Side-chain substitutions in an antibody Fv against a Prosthecobacter Fic family protein

This site mixes charged side chains of both signs with nonpolar ones, spread over helices, strands and loops. A binder must cover the nonpolar surface without burying charges that lack a partner. The target is a Fic family protein from Prosthecobacter sp., possibly a single domain of it. The structures and binding effects described here, however plausible, are computed and not measured.

Target sequence: MAATDQVGDQVSDQVKALLKCLAKQPLTALACMKKLGLAHRPTFRKNYLQPALDAGLIERTLPDKPNSSLQKYRHSAKP

Starting Fv: VH: EVQLQQSGPELVKPGASVKMSCKASGYIFELFPHHWVKQKPGQGLEWIGYIYPFFDETKYNEKFKGKATLTSDKSSSTAYMELSSLASEDSAVYYCARLSVPKGSDYWGQGTLVTVSA VL: NIMMTQSPSSLAVSAGEKVTMSCKSSQSLYSGSRERNSLAWYQQKPGQSPKLLIYWRSNRYSGVPDRFTGSGSGTDFTLTISSVQAEDLAVYYCHQNYETVTFGGGTKLEIK

Co-folded model of the target and the binder:
Amino acid sequence: MAATDQVGDQVSDQVKALLKCLAKQPLTALACMKKLGLAHRPTFRKNYLQPALDAGLIERTLPDKPNSSLQKYRHSAKP
Amino acid sequence: EVQLQQSGPELVKPGASVKMSCKASGYIFELFPHHWVKQKPGQGLEWIGYIYPFFDETKYNEKFKGKATLTSDKSSSTAYMELSSLASEDSAVYYCARLSVPKGSDYWGQGTLVTVSA
Amino acid sequence: NIMMTQSPSSLAVSAGEKVTMSCKSSQSLYSGSRERNSLAWYQQKPGQSPKLLIYWRSNRYSGVPDRFTGSGSGTDFTLTISSVQAEDLAVYYCHQNYETVTFGGGTKLEIK
């Protein structure tokens, strides 16, 4: 997915919470879910992960292996 | 449409300070770091630092600590840079930029010309 | 600090010719956690702001013609323009963001 600016000037509180989880280091989806208190993977993917990816705010650490169990996510814009 | 609109040129005397602005539109300002880059006439690009408003985080090139101060105003989607104790070597064009590192959209302002003249 | 050294400082070629330019970093730009090189190339035409050409060593930015190719490994990186066009008159900068940000000194490309 190409990084794009969001339509409108809103980002959900869920996406902001995910960004805060990733402040210090890349994390797996499971680690993010634990920090967010979520047990339901489809809810995490739909309301947190995919919107953050679509907004270009986070990125995959293994972009060539999108389904890897080793996949982690990080802030796209931090050096 | 993403835009970074910078404030107009500044003509200042040695020893003074100047504060320039960079107004962002077309994206959620606070969620991206905003970089500042110096370019003296006919010379290369030199990174000054960034401000990341969501995290209240700044980082500076050591060369510019004490010279540049980066701030922002989330409500107006504006980044600011103040340069202090101006001298002739501070005469340059100063760009603000949302750099796409790693991947993503890369946006640059038009630059602010600062001229320090005795 | 990561030093970025570009060469040559300038060159002139005829339209249609192939050009290469070099960027060397003082340390590896490969990020194991990102699994890529934190190296980009920028183009700055006279009187304009810089524009991104290549990110992560070899990925062309949106809208960049395929005559621009980034390559390299370790600390040695190359930008290649396979058939130079008149509009390619610019200064080209390499850029690292592995640790902070550093630009190279630039390579000025002129068209004869």
């Amino acid at each position: 997915m190409a990084a794009t600016d969001q339509v409108g000037d809103q980002v959900s509180d869920q996406v902001k919470a995910l960004l805060k989880c990733l402040a210090k280091q890349p994390l797996t989806a499971l680690a993010c879910m634990k920090k967010l208190g979520l047990a339901h993977r489809p809810t995490f993917r739909k309301n947190y992960l995919q919107p953050a990816l679509d907004a270009g705010l986070i990125e995959r650490t293994l972009p060539d292996k999108p389904n890897s169990s080793l996949q982690k996510y990080r802030h796209s814009a931090k050096p | 449409e993403v835009q970074l609109q910078q404030s107009g040129p500044e003509l200042v005397k040695p020893g003074a300070s100047v504060k320039m602005s960079c107004k962002a539109s077309g994206y959620i300002f606070e969620l991206f770091p905003h970089h500042w880059v110096k370019q003296k006439p006919g010379q290369g690009l030199e990174w000054i630092g960034y401000i990341y408003p969501f995290f209240d985080e700044t980082k500076y090139n050591e060369k510019f600590k004490g010279k540049a101060t980066l701030t922002s105003d989330k409500s107006s989607s504006t980044a600011y840079m103040e340069l202090s104790s101006l001298a002739s070597e501070d005469s340059a064009v100063y760009y603000c930029a949302r750099l796409s590192v790693p991947k993503g959209s890369d946006y640059w302002g038009q630059g602010t010309l600062v001229t320090v003249s005795a | 600090n990561i030093m970025m050294t570009q060469s040559p400082s300038s060159l002139a070629v005829s339209a249609g010719e192939k050009v290469t330019m070099s960027c060397k970093s003082s340390q590896s730009l490969y990020s194991g956690s990102r699994e890529r090189n934190s190296l980009a190339w920028y183009q700055q035409k006279p009187g304009q702001s810089p524009k991104l050409l290549i990110y992560w060593r070899s990925n062309r930015y949106s809208g960049v013609p395929d005559r621009f190719t980034g390559s390299g490994s370790g600390t040695d990186f190359t930008l290649t323009i396979s058939s130079v066009q008149a509009e390619d008159l610019a200064v080209y900068y390499c850029h690292q963001n592995y640790e902070t940000v550093t630009f190279g000194g630039g390579t000025k490309l002129e068209i004869k």

Numbering runs sequentially along each chain and follows no antibody scheme. Binder residues are marked heavy or light, and unmarked residues belong to the target. Each variant is built on and compared with the working design, initially the starting Fv.

(1) Heavy F54E + Y107F changes a CDR-H2 ring lying against the helical K16, L19 and K20, and a CDR-H3 tyrosine hydrogen-bonded to D5. The variant ranks lower and has no reliable pose. Glutamate may suit the lysine charges but cover the nonpolar surface poorly, while phenylalanine lacks the hydroxyl for D5.

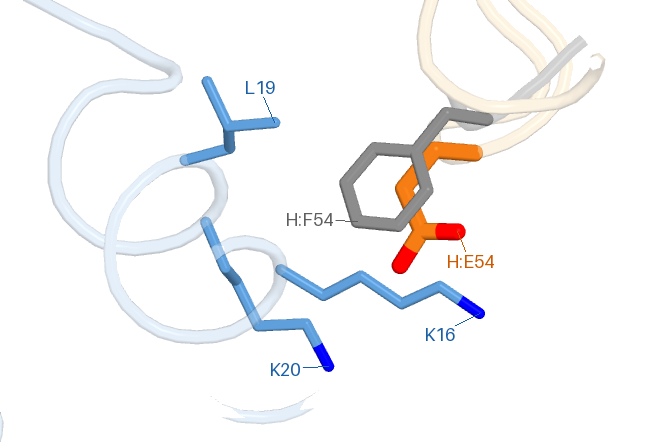
Heavy F54E beside K16, L19 and K20, with the old side chain gray, the new one orange and target residues blue. These views use one predicted model apiece and draw its polar contacts as dashes; the text goes by what most predictions agree on, which may be fewer bonds.

(2) Heavy R98Y + light T100A replaces the salt-bridge partner of D5 and a CDR-L3 threonine that grazes P79. The calculation disfavors the pair and cannot place the binder with confidence. Loss of the positive charge facing D5 is a plausible cause.

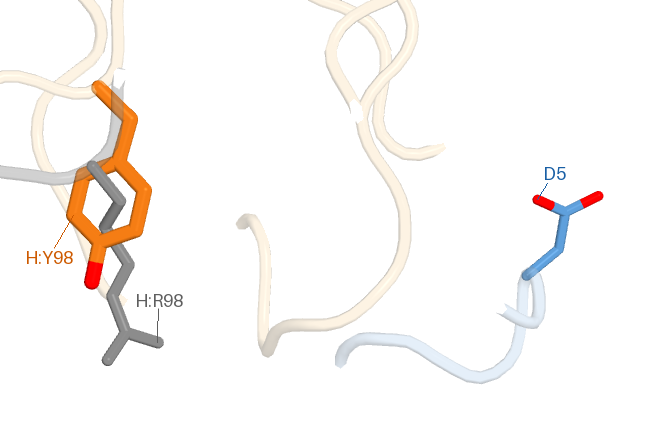
Heavy R98Y near D5.

(3) In heavy Y27M + light R34K, the tyrosine only brushes D5 and D9. The arginine lies against R74, despite their like charges, and hydrogen-bonds to the backbone of K78 and P79. The ranking is essentially unchanged. Methionine makes no lasting contact, while lysine keeps the R74 contact and the P79 bond, which may be enough.

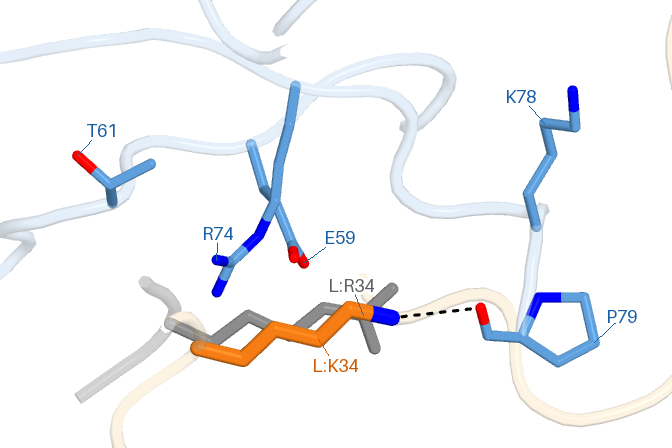
Light R34K among E59, T61, R74, K78 and P79.

(4) Heavy Y52L + Y107R exchanges the tyrosines that rest on K78 and bond to D5, respectively. This variant ranks about level with the working design. Leucine still meets K78, but arginine finds no steady partner. Heavy L31 gains L19 and a backbone hydrogen bond to H75, and light S33 gains T61, perhaps offsetting the lost D5 bond and the separation of heavy P102 from S76.

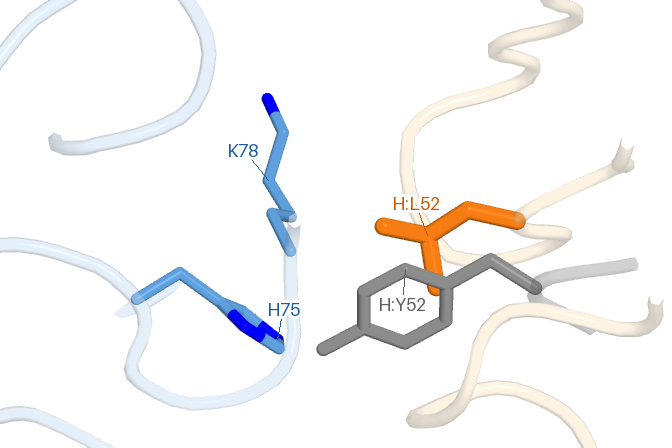
Heavy Y52L with H75 and K78.

(5) Heavy Y52N + F54Q puts amides in place of the CDR-H2 rings that cover K78 and the K16, L19 and K20 patch. The modelled interaction gets weaker, and the pose is uncertain. Smaller polar groups probably cover leucine and the hydrocarbon stems of the lysines less well.

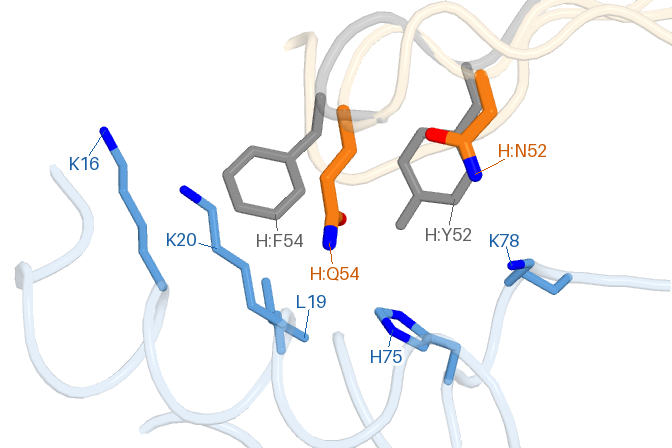
Heavy F54Q and Y52N laid onto the working design's pose, with K16, L19, K20, H75 and K78.

(6) Heavy Y52K + Y107F alters the tyrosines contacting K78 and D5. It ranks worse, with no dependable pose. Lysine could be repelled by K78, though the missing hydroxyl at heavy 107, shared with variant 1, may also contribute.

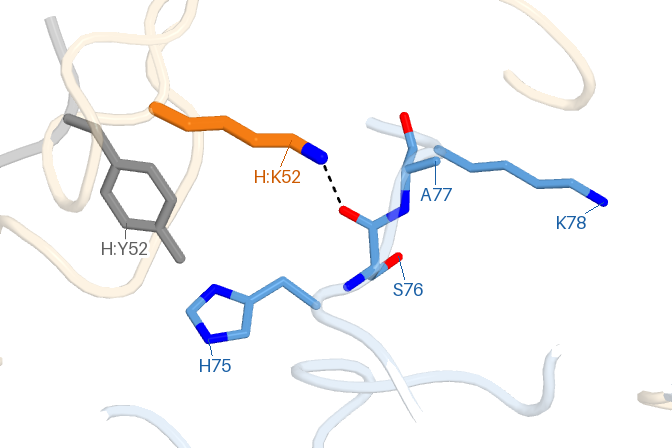
Heavy Y52K beside H75, S76, A77 and K78.

(7) Heavy I28T + P33H changes CDR-H1, where isoleucine sits against D9, Q10 and V11, and proline against A77. The result is disfavored, and its binding geometry is unresolved. Threonine offers less nonpolar surface, and histidine may crowd A77 or loosen a loop that proline restrains.

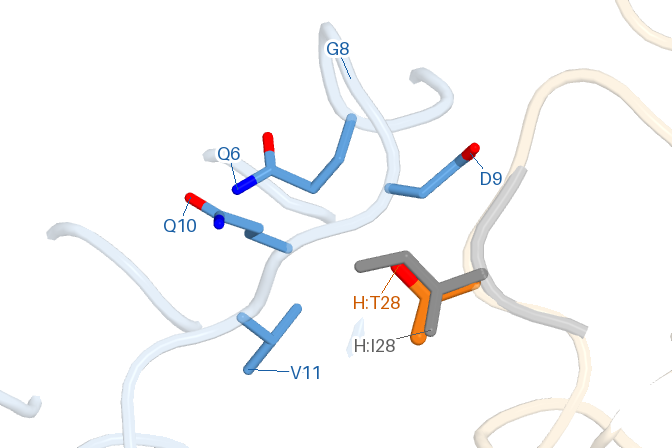
Heavy I28T laid onto the working design's pose, near D9, Q10 and V11.

(8) Heavy E30Y + F32I replaces a glutamate paired with K16 and a ring touching L57. The variant ranks lower and settles into no clear pose. Either the lost charge pair or the shorter reach of isoleucine could be responsible.

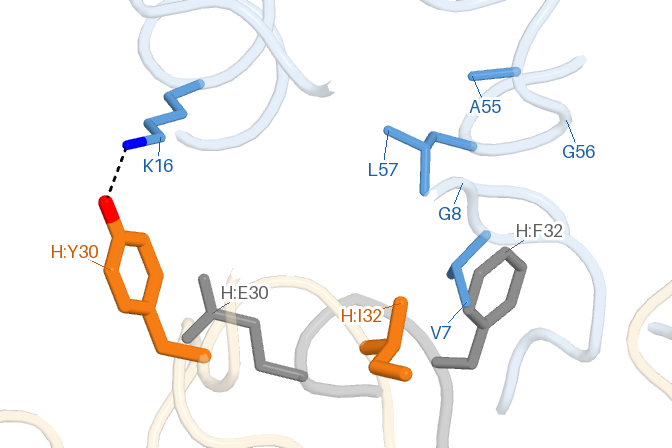
Heavy F32I and E30Y, with target residues including K16 and L57.

(9) Heavy E57Y + R98H substitutes the salt-bridge partners of K78 and D5. A weaker modelled interaction results, without a trustworthy pose. Tyrosine is neutral and histidine mostly so, which suggests that charge pairing matters at one or both positions.

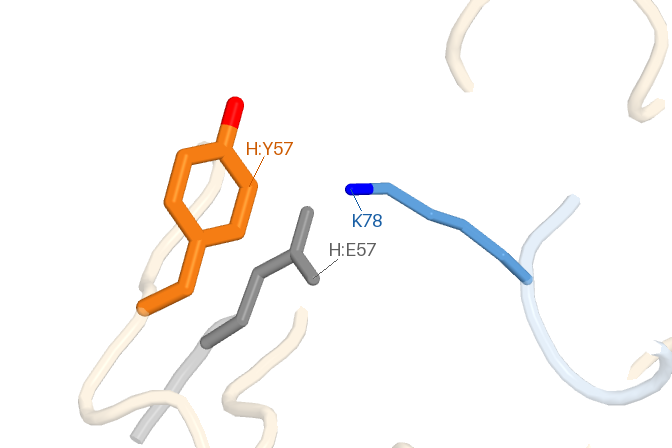
Heavy E57Y next to K78.

(10) Heavy F55I + S100I changes a CDR-H2 ring touching A23 and H75, and a CDR-H3 serine with no regular target contact. The variant ranks far higher and becomes the working design. Heavy I55 meets A23 and K78, while heavy I100 just reaches A77. Heavy Y52 now lies against H75 and hydrogen-bonds to it, and heavy F32 gains T4, although the salt bridge from heavy E30 to K16 and the bond from light S33 to R74 disappear. The smaller residue at heavy 55 may make room for the tyrosine, but neither substitution is tested alone.

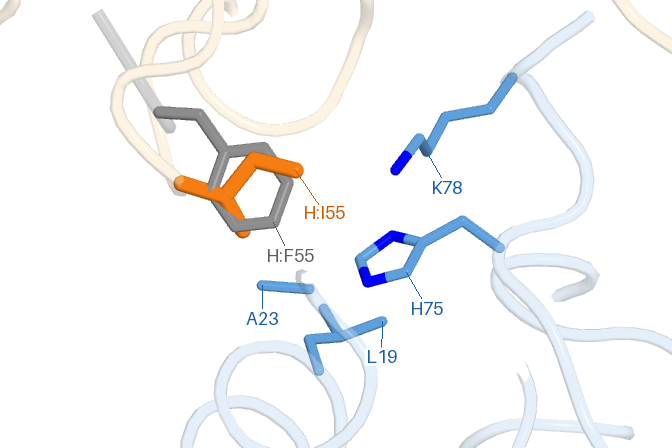
Heavy F55I among L19, A23, H75 and K78.

(11) Heavy S105L + light N97E replaces a CDR-H3 serine that hydrogen-bonds to D5 in the new working design, and an asparagine skimming P79. The calculation strongly disfavors it. Leucine has no stable target contact, and glutamate still only skims P79. Heavy L99 gains A77, heavy I100 gains T4 and light S33 regains R74, but these apparently fail to compensate, possibly because the D5 bond is gone.

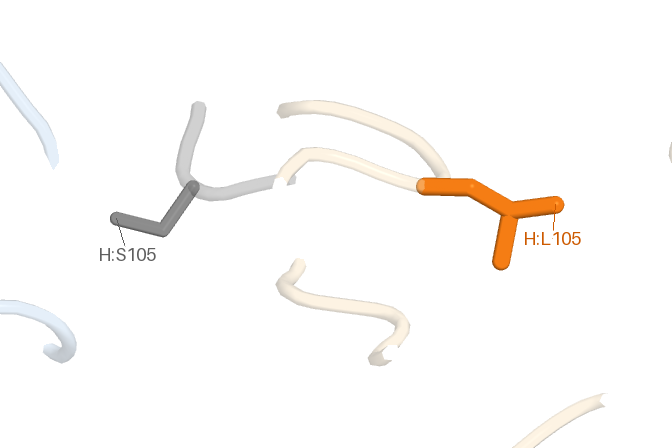
Heavy S105L, with the old binder laid onto the new pose and no target residue close enough to draw.

(12) In heavy G26N + Y52Q, the glycine lightly touches D5, Q6 and V7, and the tyrosine bonds to H75 while covering H75 and K78. The variant ranks much worse, and no pose is convincing. Glutamine can form hydrogen bonds but lacks a ring's flat face, and replacing glycine may strain CDR-H1.

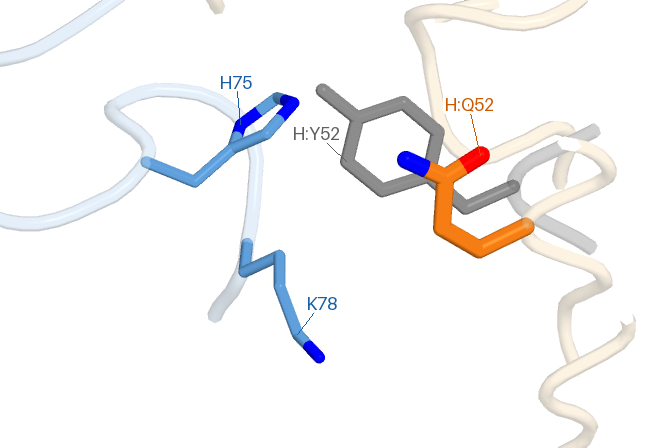
Heavy Y52Q with H75 and K78.

(13) Heavy Y50L + F54Q changes the ring resting on P79 and the ring covering K16, L19 and K20, whose backbone also bonds to K20. The modelled interaction gets much weaker. Leucine scarcely reaches P79, and glutamine touches K20 and bonds to the K16 backbone but leaves L19. The pose shifts, bringing heavy I28 to K16, heavy L31 to L19 and heavy F32 from T4 to L57. Poorer nonpolar coverage at both substituted positions is a likely explanation.

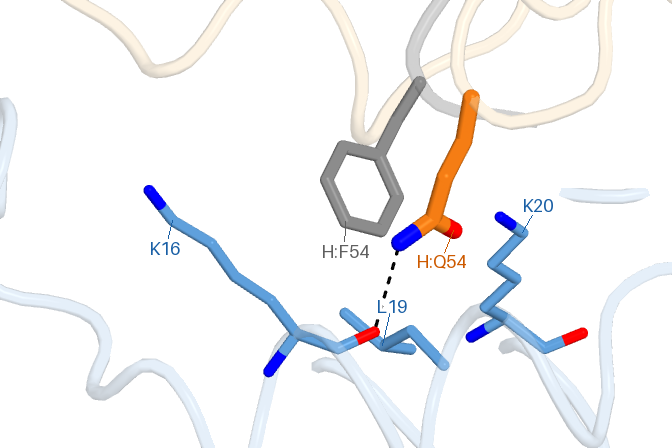
Heavy F54Q beside K16, L19 and K20.

(14) Heavy Y50W + light R36S alters the tyrosine on P79 and a CDR-L1 arginine now only marginally in contact with E59. It ranks lower. Tryptophan keeps the P79 contact, and serine has no steady partner. These small changes do not clearly explain the result, though extra bulk or reduced attraction to E59 could contribute.

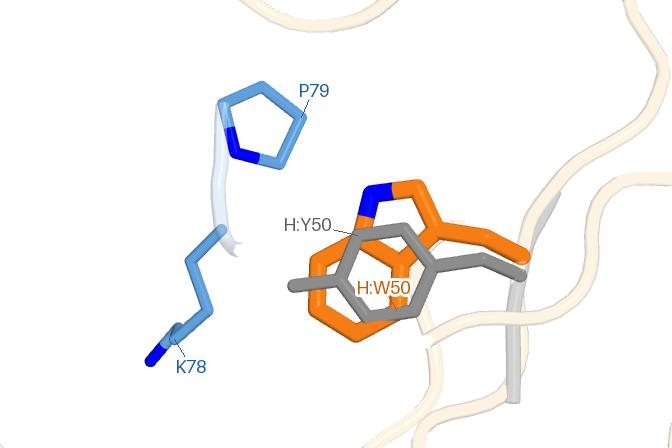
Heavy Y50W with K78 and P79.

(15) Heavy S105F + light S33D replaces the serines that bond to D5 and touch T61, respectively. The ranking falls sharply. Aspartate forms a salt bridge with R74, but phenylalanine makes no lasting contact, heavy Y107 loses its D5 bond and light E35 leaves P63. The new charge pair seems insufficient to offset the disruption around D5.

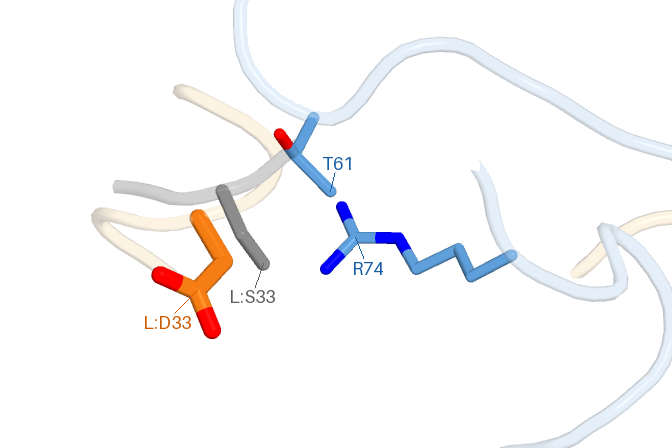
Light S33D near T61 and R74.

(16) Heavy Y27F + S105A removes hydroxyls from a tyrosine grazing D5 and the serine bonded to it. This pair is strongly disfavored. Neither new residue holds a target contact. Light S33 regains R74, but the bonds from heavy Y107 to D5 and heavy F54 to K20 vanish, as does the contact of light E35 with P63. Since variants with leucine, phenylalanine or the small alanine at heavy 105 all rank far lower, the missing hydroxyl is a likelier common cause than bulk, although each has a second substitution.

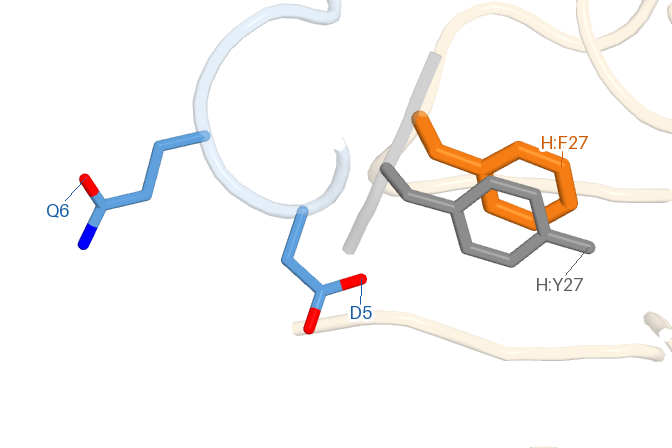
Heavy Y27F near D5 and Q6.

(17) Heavy G26F + Y52L changes the glycine bordering D5, Q6 and V7, and the tyrosine engaging H75 and K78. The variant ranks far worse. Phenylalanine reaches V7, and leucine retains K78 but loses H75. Heavy L31 bonds to H75 through its backbone and heavy F32 gains L57, while heavy F54 loses K16 and its bond to K20. Heavy Y52L is tolerated in variant 4, before the tyrosine engages H75, so its cost may depend on context, or the glycine substitution may be responsible.

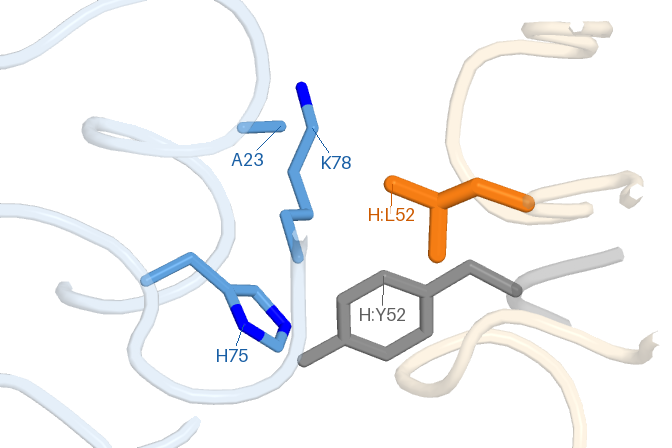
Heavy Y52L among A23, H75 and K78.

(18) Heavy F54L + light Y98I replaces the ring on K16, L19 and K20 and a CDR-L3 tyrosine at the edge of P79. The modelled interaction gets stronger, and the variant becomes the working design. Leucine keeps the same patch without the backbone bond to K20, and isoleucine remains peripheral. Heavy E30 recovers its K16 salt bridge, heavy F32 meets L57 and heavy P33 gains K78. A compact nonpolar residue may let the loops settle better, though the two substitutions cannot be separated.

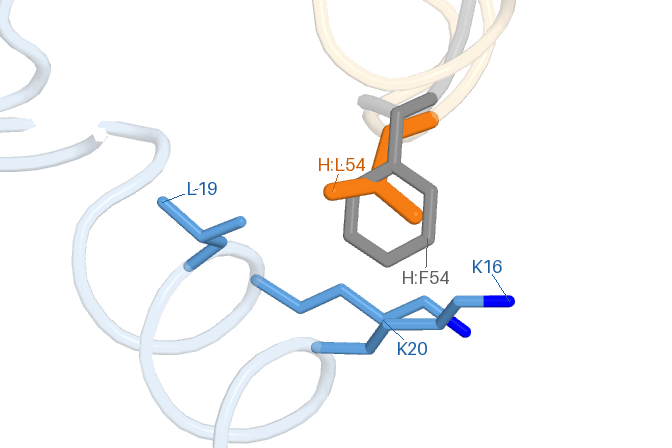
Heavy F54L against K16, L19 and K20.

The best design overall is variant 18, carrying heavy F55I + S100I + F54L and light Y98I. It ranks far higher than the starting Fv, and its interface is predicted with confidence.

Final Fv: VH: EVQLQQSGPELVKPGASVKMSCKASGYIFELFPHHWVKQKPGQGLEWIGYIYPLIDETKYNEKFKGKATLTSDKSSSTAYMELSSLASEDSAVYYCARLIVPKGSDYWGQGTLVTVSA VL: NIMMTQSPSSLAVSAGEKVTMSCKSSQSLYSGSRERNSLAWYQQKPGQSPKLLIYWRSNRYSGVPDRFTGSGSGTDFTLTISSVQAEDLAVYYCHQNIETVTFGGGTKLEIK

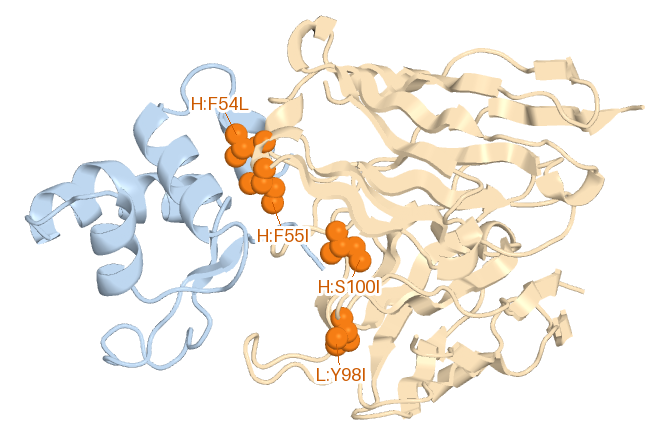
The final complex, with the target pale blue, the binder pale orange and side chains that differ from the start as orange spheres.

The predictions favor a nonpolar heavy-chain surface bordered by matched charges, with the caveat that all substitutions are tested in pairs. Aliphatic residues at heavy 54 and 55 suit the surface formed by K16, L19, K20 and A23. Tyrosines at heavy 52 and 50 serve H75, K78 and P79, while heavy I28, L31, F32 and P33 cover V11, L57 and A77. Heavy E30 and E57 pair with K16 and K78, and light R34 and R36 with E59. D5 appears to want a positive charge and hydroxyls nearby: heavy R98 and Y107 contact it, and serine at heavy 105 is worth keeping even though it is not among the final model's main contacts. The calculation disfavors variants that put polar side chains at heavy 52 or 54, remove the heavy 105 hydroxyl, replace heavy G26 or neutralize the partners of D5, K16 and K78.